The target is a bacterial gamma-glutamylcyclotransferase AIG2-like domain-containing protein.

Target sequence: MTAATVYLFSYGTLQDKAVQLANFGRELSGSADAMPGYEQSWVEITDPDVLATSGKTHHPILRPGSENSAPISGTVFQITPEELAAADSYEVSDYKRVSVVLQSGIEAWVYVSA

Starting nanobody, numbered sequentially along the chain: QVKLEESGGGLVQAGGSLRLSCAASGRIDDTFSTGWFRQTPGKERELVAAIVMIDGNTHYADSVKGRFTISRDNAKSTVYLQMNSLKPEDTAVYYCAAFVIPPDRAYWGPGTQVTVSS

The two are predicted to dock like this:
């Protein structure tokens, strides 16, 4: 029996190794993959102070698509259940966590539109 | 939302010390990874130091280990970077950042210039 791991699919900033180090204290083991059945859209950043400091007006979010939607490219990471639980501890009104089967056949968690 | 503002930068001679502060005007606690990044013109921001959300441990870039110390005062909602034994190579704009995995997003301060003269 191997040590417990779970898969987390990221289409956002977690793909940056510096962000991985800041959040997990380590670089994550990941591979390129794609998520079918969803499409990317954007959430407007409305807080004027956040707009001023971030330089961004929108950030990506995934919503259910159709069978004809192109798969969403990203990276699937191996993390621990403890790491996943810590990631869930932040209250996020725009996102929920779902389980999906990636193009590779891997079953992974992903944060999508709530 | 989290708003971040850095202070404490400036000009210092090599071998000197500076202490950077990052004041948060929103909620910042154990549910955020927090850290310091630096950037020189024409290069990507590099991680300098972080307080890791998952276990609360600290992480440092190899180039600053033993010289820089990150700390956090939750009562003041403030993150600090103590920079000792500064080198000209440490010259950069230093950014405070806070990260959350959902929604896979980062919050950044506007940055503070640190210049180390030889």
């Amino acid at each position: 029996m191997t040590a417990a791991t779970v898969y987390l699919f990221s289409y956002g900033t977690l793909q940056d190794k510096a962000v991985q180090l800041a959040n997990f204290g380590r670089e994550l083991s990941g591979s390129a993959d794609a998520m079918p059945g969803y499409e990317q859209s954007w959430v407007e950043i409305t807080d004027p102070d956040v707009l001023a400091t971030s330089g961004k007006t929108h950030h990506p979010i995934l919503r259910p698509g159709s069978e004809n939607s192109a798969p969403i490219s990203g990276t699937v990471f191996q993390i621990t259940p403890e790491e996943l639980a810590a990631a869930d501890s932040y209250e996020v009104s725009d996102y929920k966590r779902v389980s999906v089967v990636l193009q590779s056949g891997i079953e992974a968690w992903v944060y999508v539109s709530a | 939302q989290v708003k971040l503002e850095e202070s404490g930068g400036g000009l210092v001679q090599a071998g000197g010390s500076l202490r950077l502060s990052c004041a948060a005007s929103g909620r910042i606690d154990d549910t955020f990874s927090t850290g310091w990044f630096r950037q020189t013109p024409g290069k990507e921001r590099e991680l300098v130091a972080a307080i890791v959300m998952i276990d609360g441990n600290t992480h440092y870039a190899d180039s600053v280990k033993g010289r820089f110390t990150i700390s956090r005062d939750n009562a003041k909602s403030t993150v600090y970077l103590q920079m000792n034994s500064l080198k000209p190579e440490d010259t950069a704009v230093y950014y405070c950042a806070a990260f959350v995995i959902p929604p896979d997003r980062a919050y950044w301060g506007p940055g503070t210039q640190v210049t180390v003269s030889s």

Every structure and binding outcome here is a computer prediction, and none is measured.

## Mutant 1: P102→T

Relative to the starting design, our current lead, P102→T is predicted to bind about the same. In CDR3, the binder's third binding loop, we trade a rigid proline for a small polar threonine. Neither version can be placed reliably on the target, so we have no contacts to compare, and we keep proline.

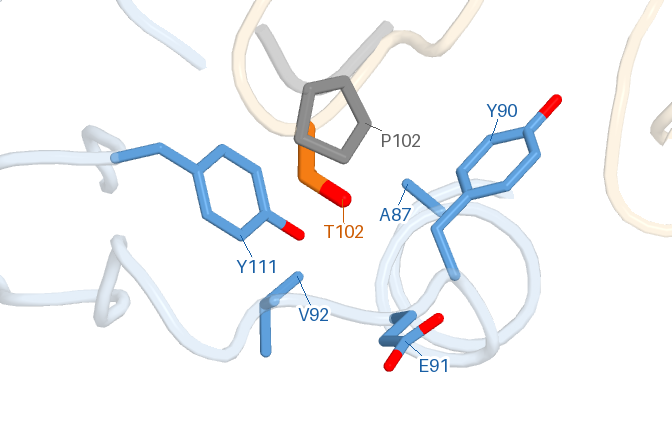
P102→T, with the old side chain gray, the new one orange, and target residues including Y90, V92 and Y111 blue. Dashes in these pictures mark polar contacts in a single prediction; the text counts only contacts that most of the models share.

## Mutant 2: S33→L

The S33→L variant is predicted to be a weaker binder than the current lead. This CDR1 position loses a hydroxyl and gains a branched hydrocarbon. Perhaps it needs something small or able to hydrogen bond, though without a dependable pose that is only an inference. Serine stays.

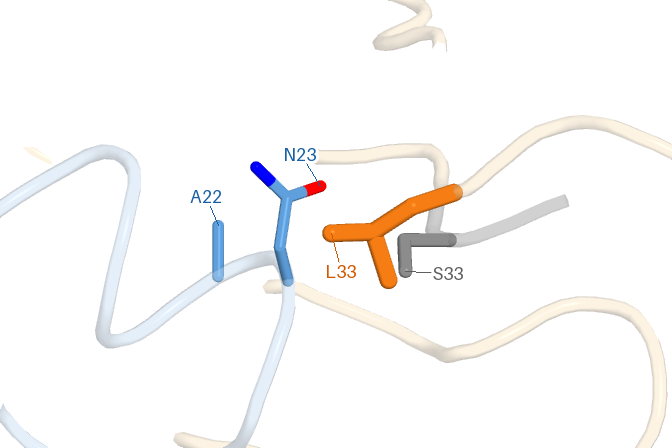
S33→L, with target residues A22 and N23.

## Mutant 3: A50→P + P103→D

Placed in the current lead, A50→P + P103→D leaves predicted binding where it was. CDR2 acquires a backbone constraint, while CDR3 exchanges one for a negative charge. The pose is too uncertain to say why this matters so little, and we take neither mutation forward.

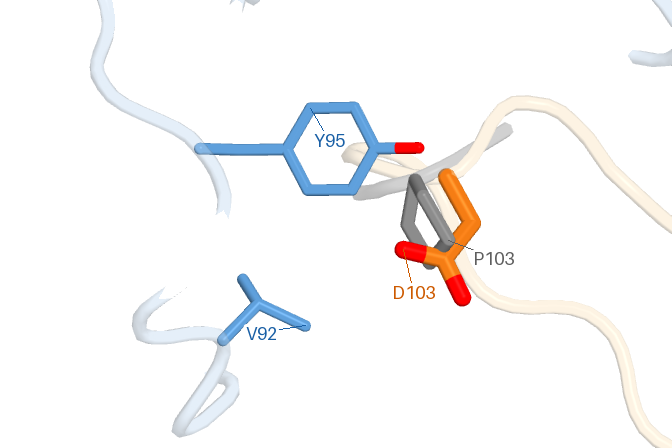
P103→D, with target residues V92 and Y95.

## Mutant 4: T31→L + F99→Y

Against the target, T31→L + F99→Y is expected to make for an essentially unchanged binder. Leucine makes CDR1 greasier, and tyrosine adds a hydroxyl to a CDR3 ring. We have no trustworthy contacts for either, and the current lead stands.

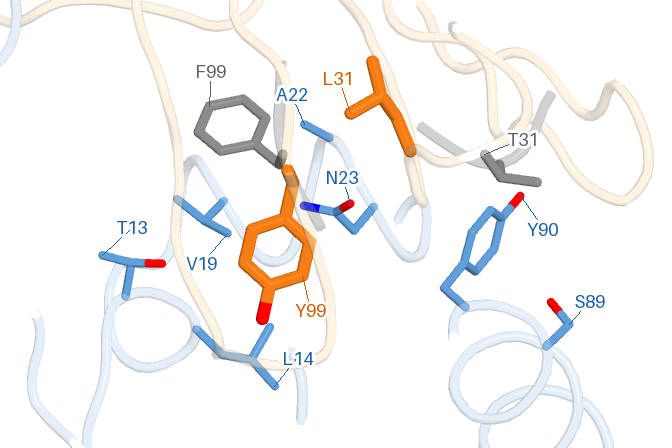
T31→L + F99→Y, with target residues including V19, A22, N23 and Y90.

## Mutant 5: S33→R + D104→Y

The S33→R + D104→Y substitutions reduce predicted affinity for the target. A long, positive side chain enters CDR1, and an aromatic ring replaces a CDR3 carboxylate. Added bulk or altered charge could be responsible at either site, but we cannot separate the two mutations. We drop both.

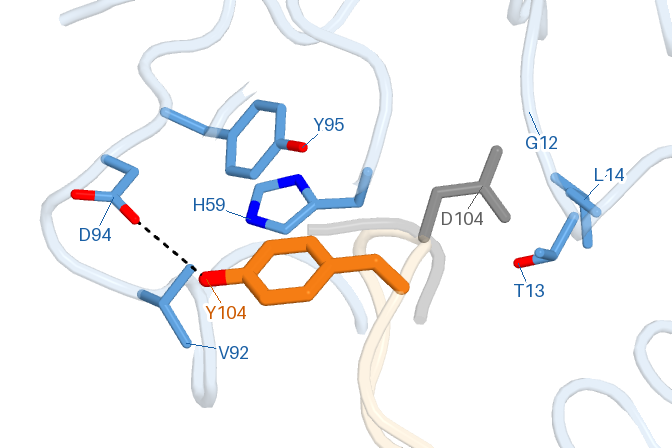
D104→Y, with target residues including G12, T13, L14 and Y95.

## Mutant 6: S33→D + R105→P

With S33→D + R105→P, the binder's modelled hold on the target loosens, and we discard the pair. Greasy, positive and negative replacements for binder S33 have now all accompanied a decline, which suggests size matters more than charge. Still, losing arginine and stiffening CDR3 could also explain this result.

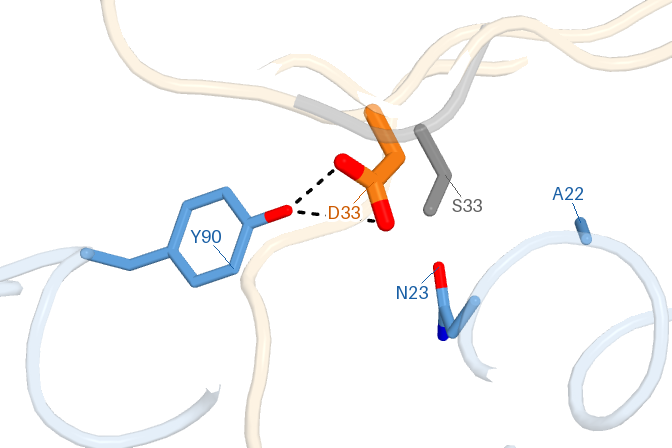
S33→D, with target residues A22, N23 and Y90.

## Mutant 7: A50→Y + H59→F

Compared with the current lead, A50→Y + H59→F is predicted to bind worse. Both mutations put large rings into the binder's CDR2. Crowding is plausible, especially where alanine offered just a methyl group, but no reliable structure confirms it. We keep the original residues.

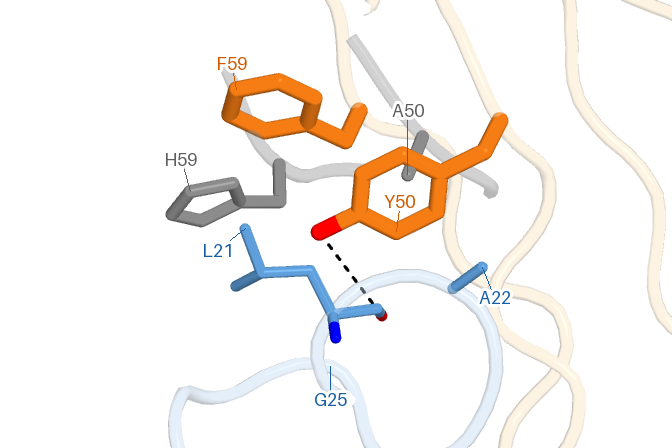
Binder mutations A50→Y + H59→F, with target residues L21, A22 and G25.

## Mutant 8: V100→I

The V100→I variant is about level with the current lead in computed binding. This is a conservative CDR3 change, adding one carbon while preserving a branched, hydrophobic side chain. That similarity may be why little happens, and valine remains.

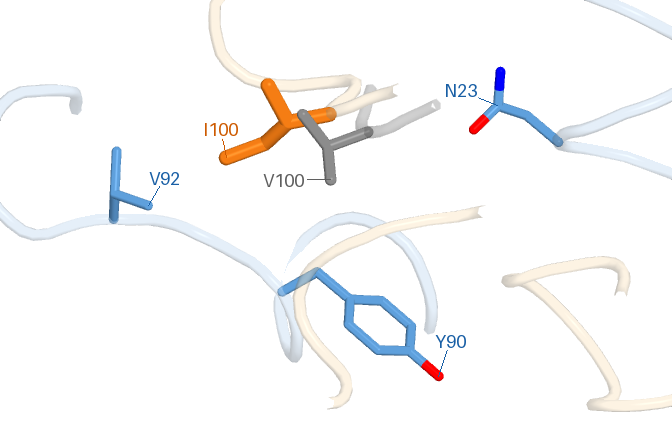
V100→I, with target residues N23, Y90 and V92.

## Mutant 9: F99→V

F99→V, introduced into the current lead, leaves expected binding much as it was. We remove a whole aromatic ring from CDR3, yet cannot conclude that the ring is useless, since a poorly defined interface may have little to lose. We retain phenylalanine.

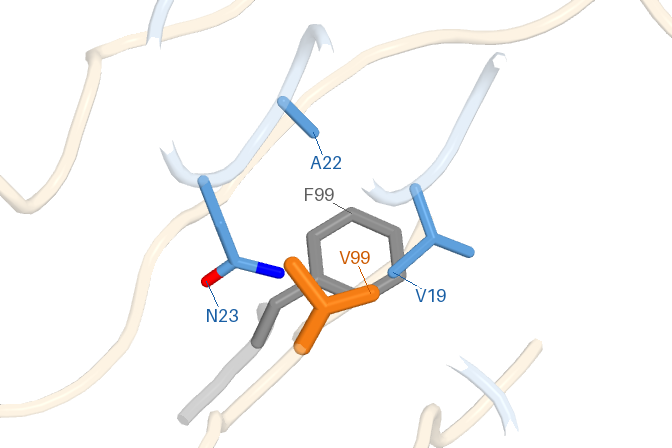
F99→V, with target residues V19, A22 and N23.

## Mutant 10: V52→L + H59→E

V52→L + H59→E is predicted to make for a worse binder, so we set it aside. CDR2 gains a longer hydrophobic side chain and a negative charge. Both pairs replacing binder H59 have fared poorly, hinting that histidine is useful, although neither tests it alone.

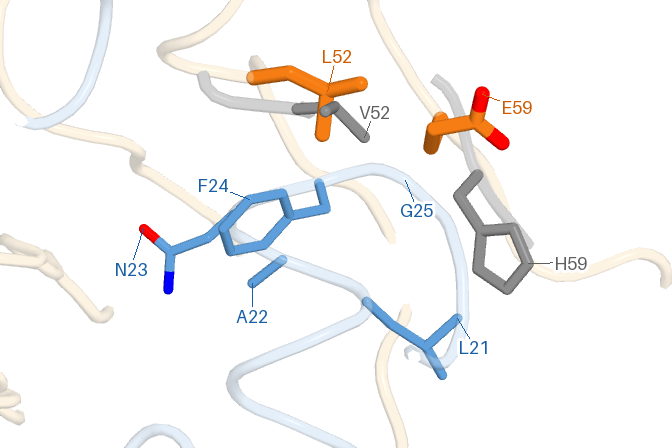
Binder mutations V52→L + H59→E, with target residues L21 through G25.

## Mutant 11: T31→E

The T31→E substitution is roughly neutral for predicted affinity. Glutamate brings extra reach and a negative charge to CDR1, but the binder's placement is too doubtful for us to assign it a partner. We do not adopt it.

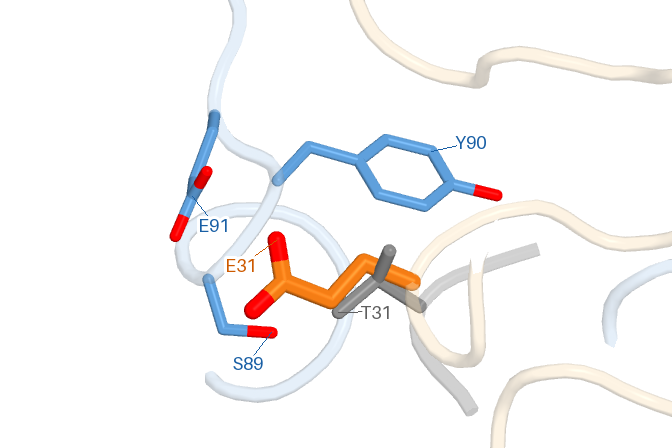
T31→E, with target residues S89, Y90 and E91.

## Mutant 12: A50→G + F99→Y

With A50→G + F99→Y, the computed hold on the target is essentially unchanged. Glycine removes a methyl group from CDR2, and the CDR3 tyrosine again appears in a neutral pair. There are no firm contacts to interpret, and neither mutation is kept.

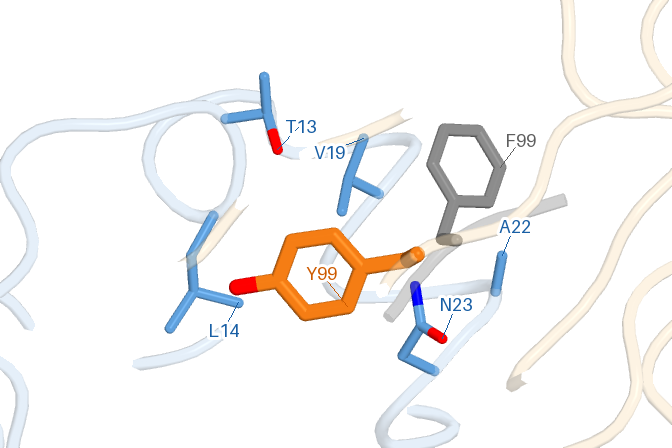
F99→Y, with target residues T13, L14, V19, A22 and N23.

## Mutant 13: P102→L

Relative to the current lead, P102→L is expected to bind about as well. Leucine offers CDR3 more hydrophobic surface and a freer backbone, but, like threonine at this position, it produces no well-defined complex. The current lead stays.

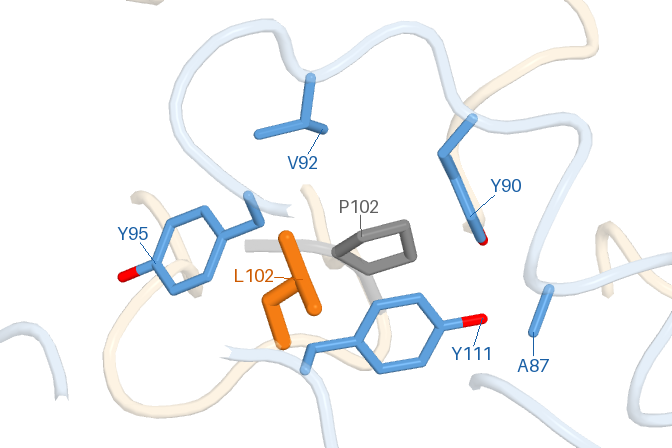
P102→L, with target residues including Y90, V92, Y95 and Y111.

## Mutant 14: I51→V

The I51→V variant is predicted to bind much like the current lead. We trim one carbon from a hydrophobic CDR2 residue, a mild change that may simply go unfelt by the target. The pose is uncertain, and we keep isoleucine.

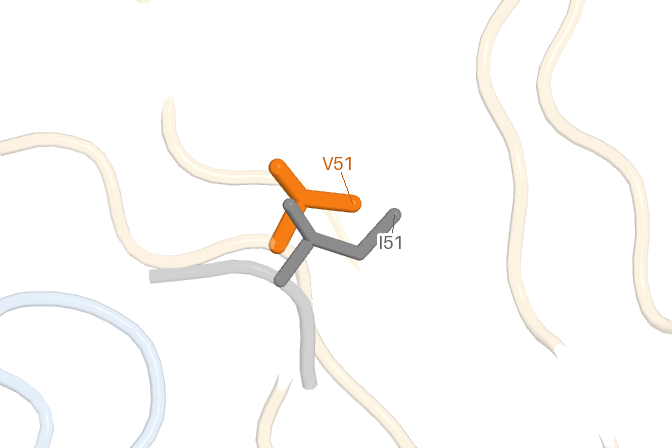
I51→V, with no target residue near enough to be drawn.

## Mutant 15: S33→Y + A50→K

S33→Y + A50→K, placed in the current lead, shifts predicted binding unfavorably. Small residues in CDR1 and CDR2 give way to a ring and a long, charged chain. This fits a preference for compact side chains, though either mutation could account for the loss. Neither goes forward.

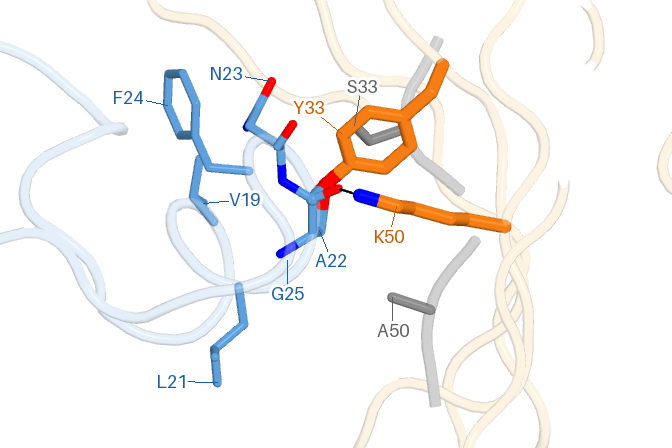
S33→Y + A50→K, with target residues including L21, A22, N23 and F24.

## Mutant 16: P103→L

Against the target, P103→L makes for a far better predicted binder. We now have a credible pose, in which this CDR3 leucine rests against Y95, on a strand of the target.

A branched hydrocarbon suits the broad surface of a tyrosine ring. Removing proline may also let the loop adjust, but aspartate here, paired with A50→P, brought no gain, so hydrophobic packing is likely part of the explanation. This mutant becomes the current lead.

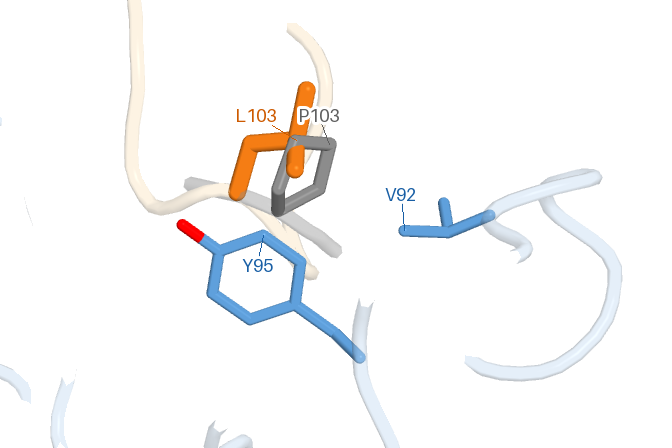
P103→L, with target residues V92 and Y95.

## Mutant 17: T31→I + P102→I

The T31→I + P102→I substitutions greatly enhance predicted affinity over the current lead. In CDR1, T31 lay against target Y90, whereas I31 makes a backbone hydrogen bond to it. In CDR3, I102 preserves proline's contacts with target Y90, V92 and Y111 and also reaches Y95.

The surroundings shift too. Binder D30 now meets target V92, and binder F32 meets target N23 and A86. Meanwhile, binder V52, M53 and I54 lose their respective contacts with target F24, A86 and E83.

Isoleucine at 102 plausibly fills the tyrosine-rich patch better while CDR1 settles alongside, but we cannot credit either mutation alone. Both join L103 in the current lead.

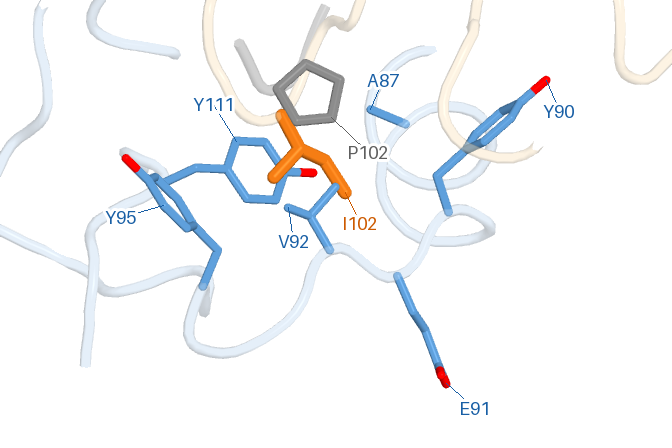
P102→I, with target residues including Y90, V92, Y95 and Y111.

## Mutant 18: D30→E

With D30→E, the binder's expected hold on the target stays about the same. Either acidic side chain in CDR1 leans on target V92. The charge is conserved and valine offers it no partner, so the extra length seems to buy nothing. We keep aspartate.

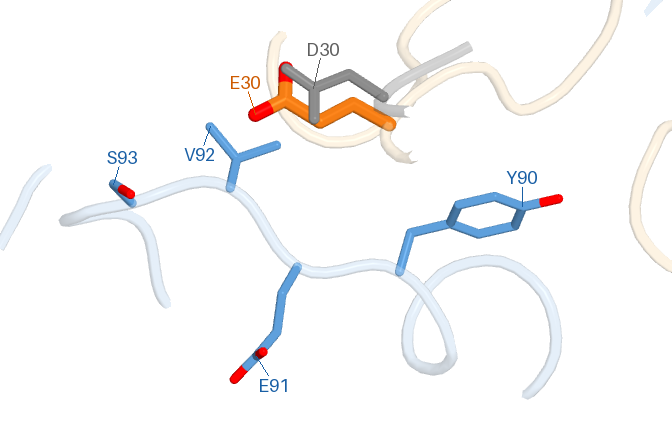
D30→E, with target residues Y90, E91, V92 and S93.

## What this target asks of a binder

The best design overall carries T31→I + P102→I + P103→L and is predicted to bind far better than the starting nanobody.

Final sequence: QVKLEESGGGLVQAGGSLRLSCAASGRIDDIFSTGWFRQTPGKERELVAAIVMIDGNTHYADSVKGRFTISRDNAKSTVYLQMNSLKPEDTAVYYCAAFVIILDRAYWGPGTQVTVSS

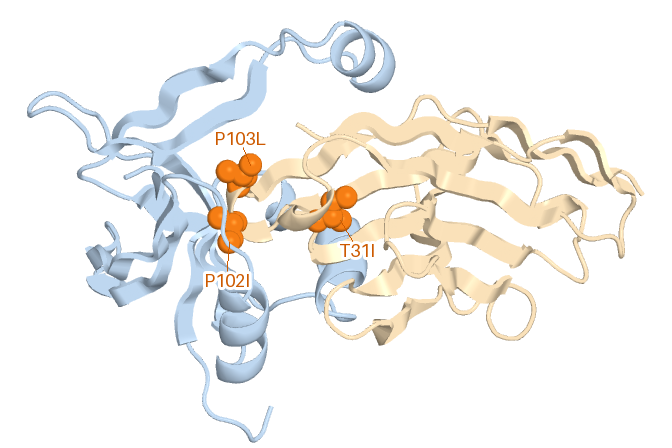
The final complex, with the target pale blue, the binder pale orange, and side chains that differ from the start as orange spheres.

The modelled interface is only moderately certain, so we read its details with care. Above all, the predictions favor branched hydrophobic side chains in CDR3. Binder I102 and L103 cover target V92 and Y95, and binder I101 sits against target F24 and A87. Target Y90 is a hub, touching binder F32 and I102 and forming hydrogen bonds with the binder's backbone at I31 and I54.

Along the target helix bearing A22 and N23, the predictions favor small residues at binder positions 33 and 50. Binder S33 hydrogen bonds to target N23, which may explain why every mutant replacing it fared worse. Binder A50 touches target A22. Pairs placing glycine or proline at 50 were neutral, while those placing tyrosine or lysine lost ground. Binder F37, L47 and F99 add hydrophobic packing along this helix.

Polar contacts complete the picture. Binder D104 hydrogen bonds to target S10 and the backbone from Y11 to L14, a setting that suits a carboxylate. Binder R105 bonds to the backbone of target P60, and framework K3 forms a salt bridge with target D49. None of these was tested alone.

So the predictions favor keeping those polar residues and the binder's H59, which touches target G25, avoiding bulk at binder positions 33 and 50, and offering the target's tyrosine-rich patch aliphatic side chains from 102 and 103.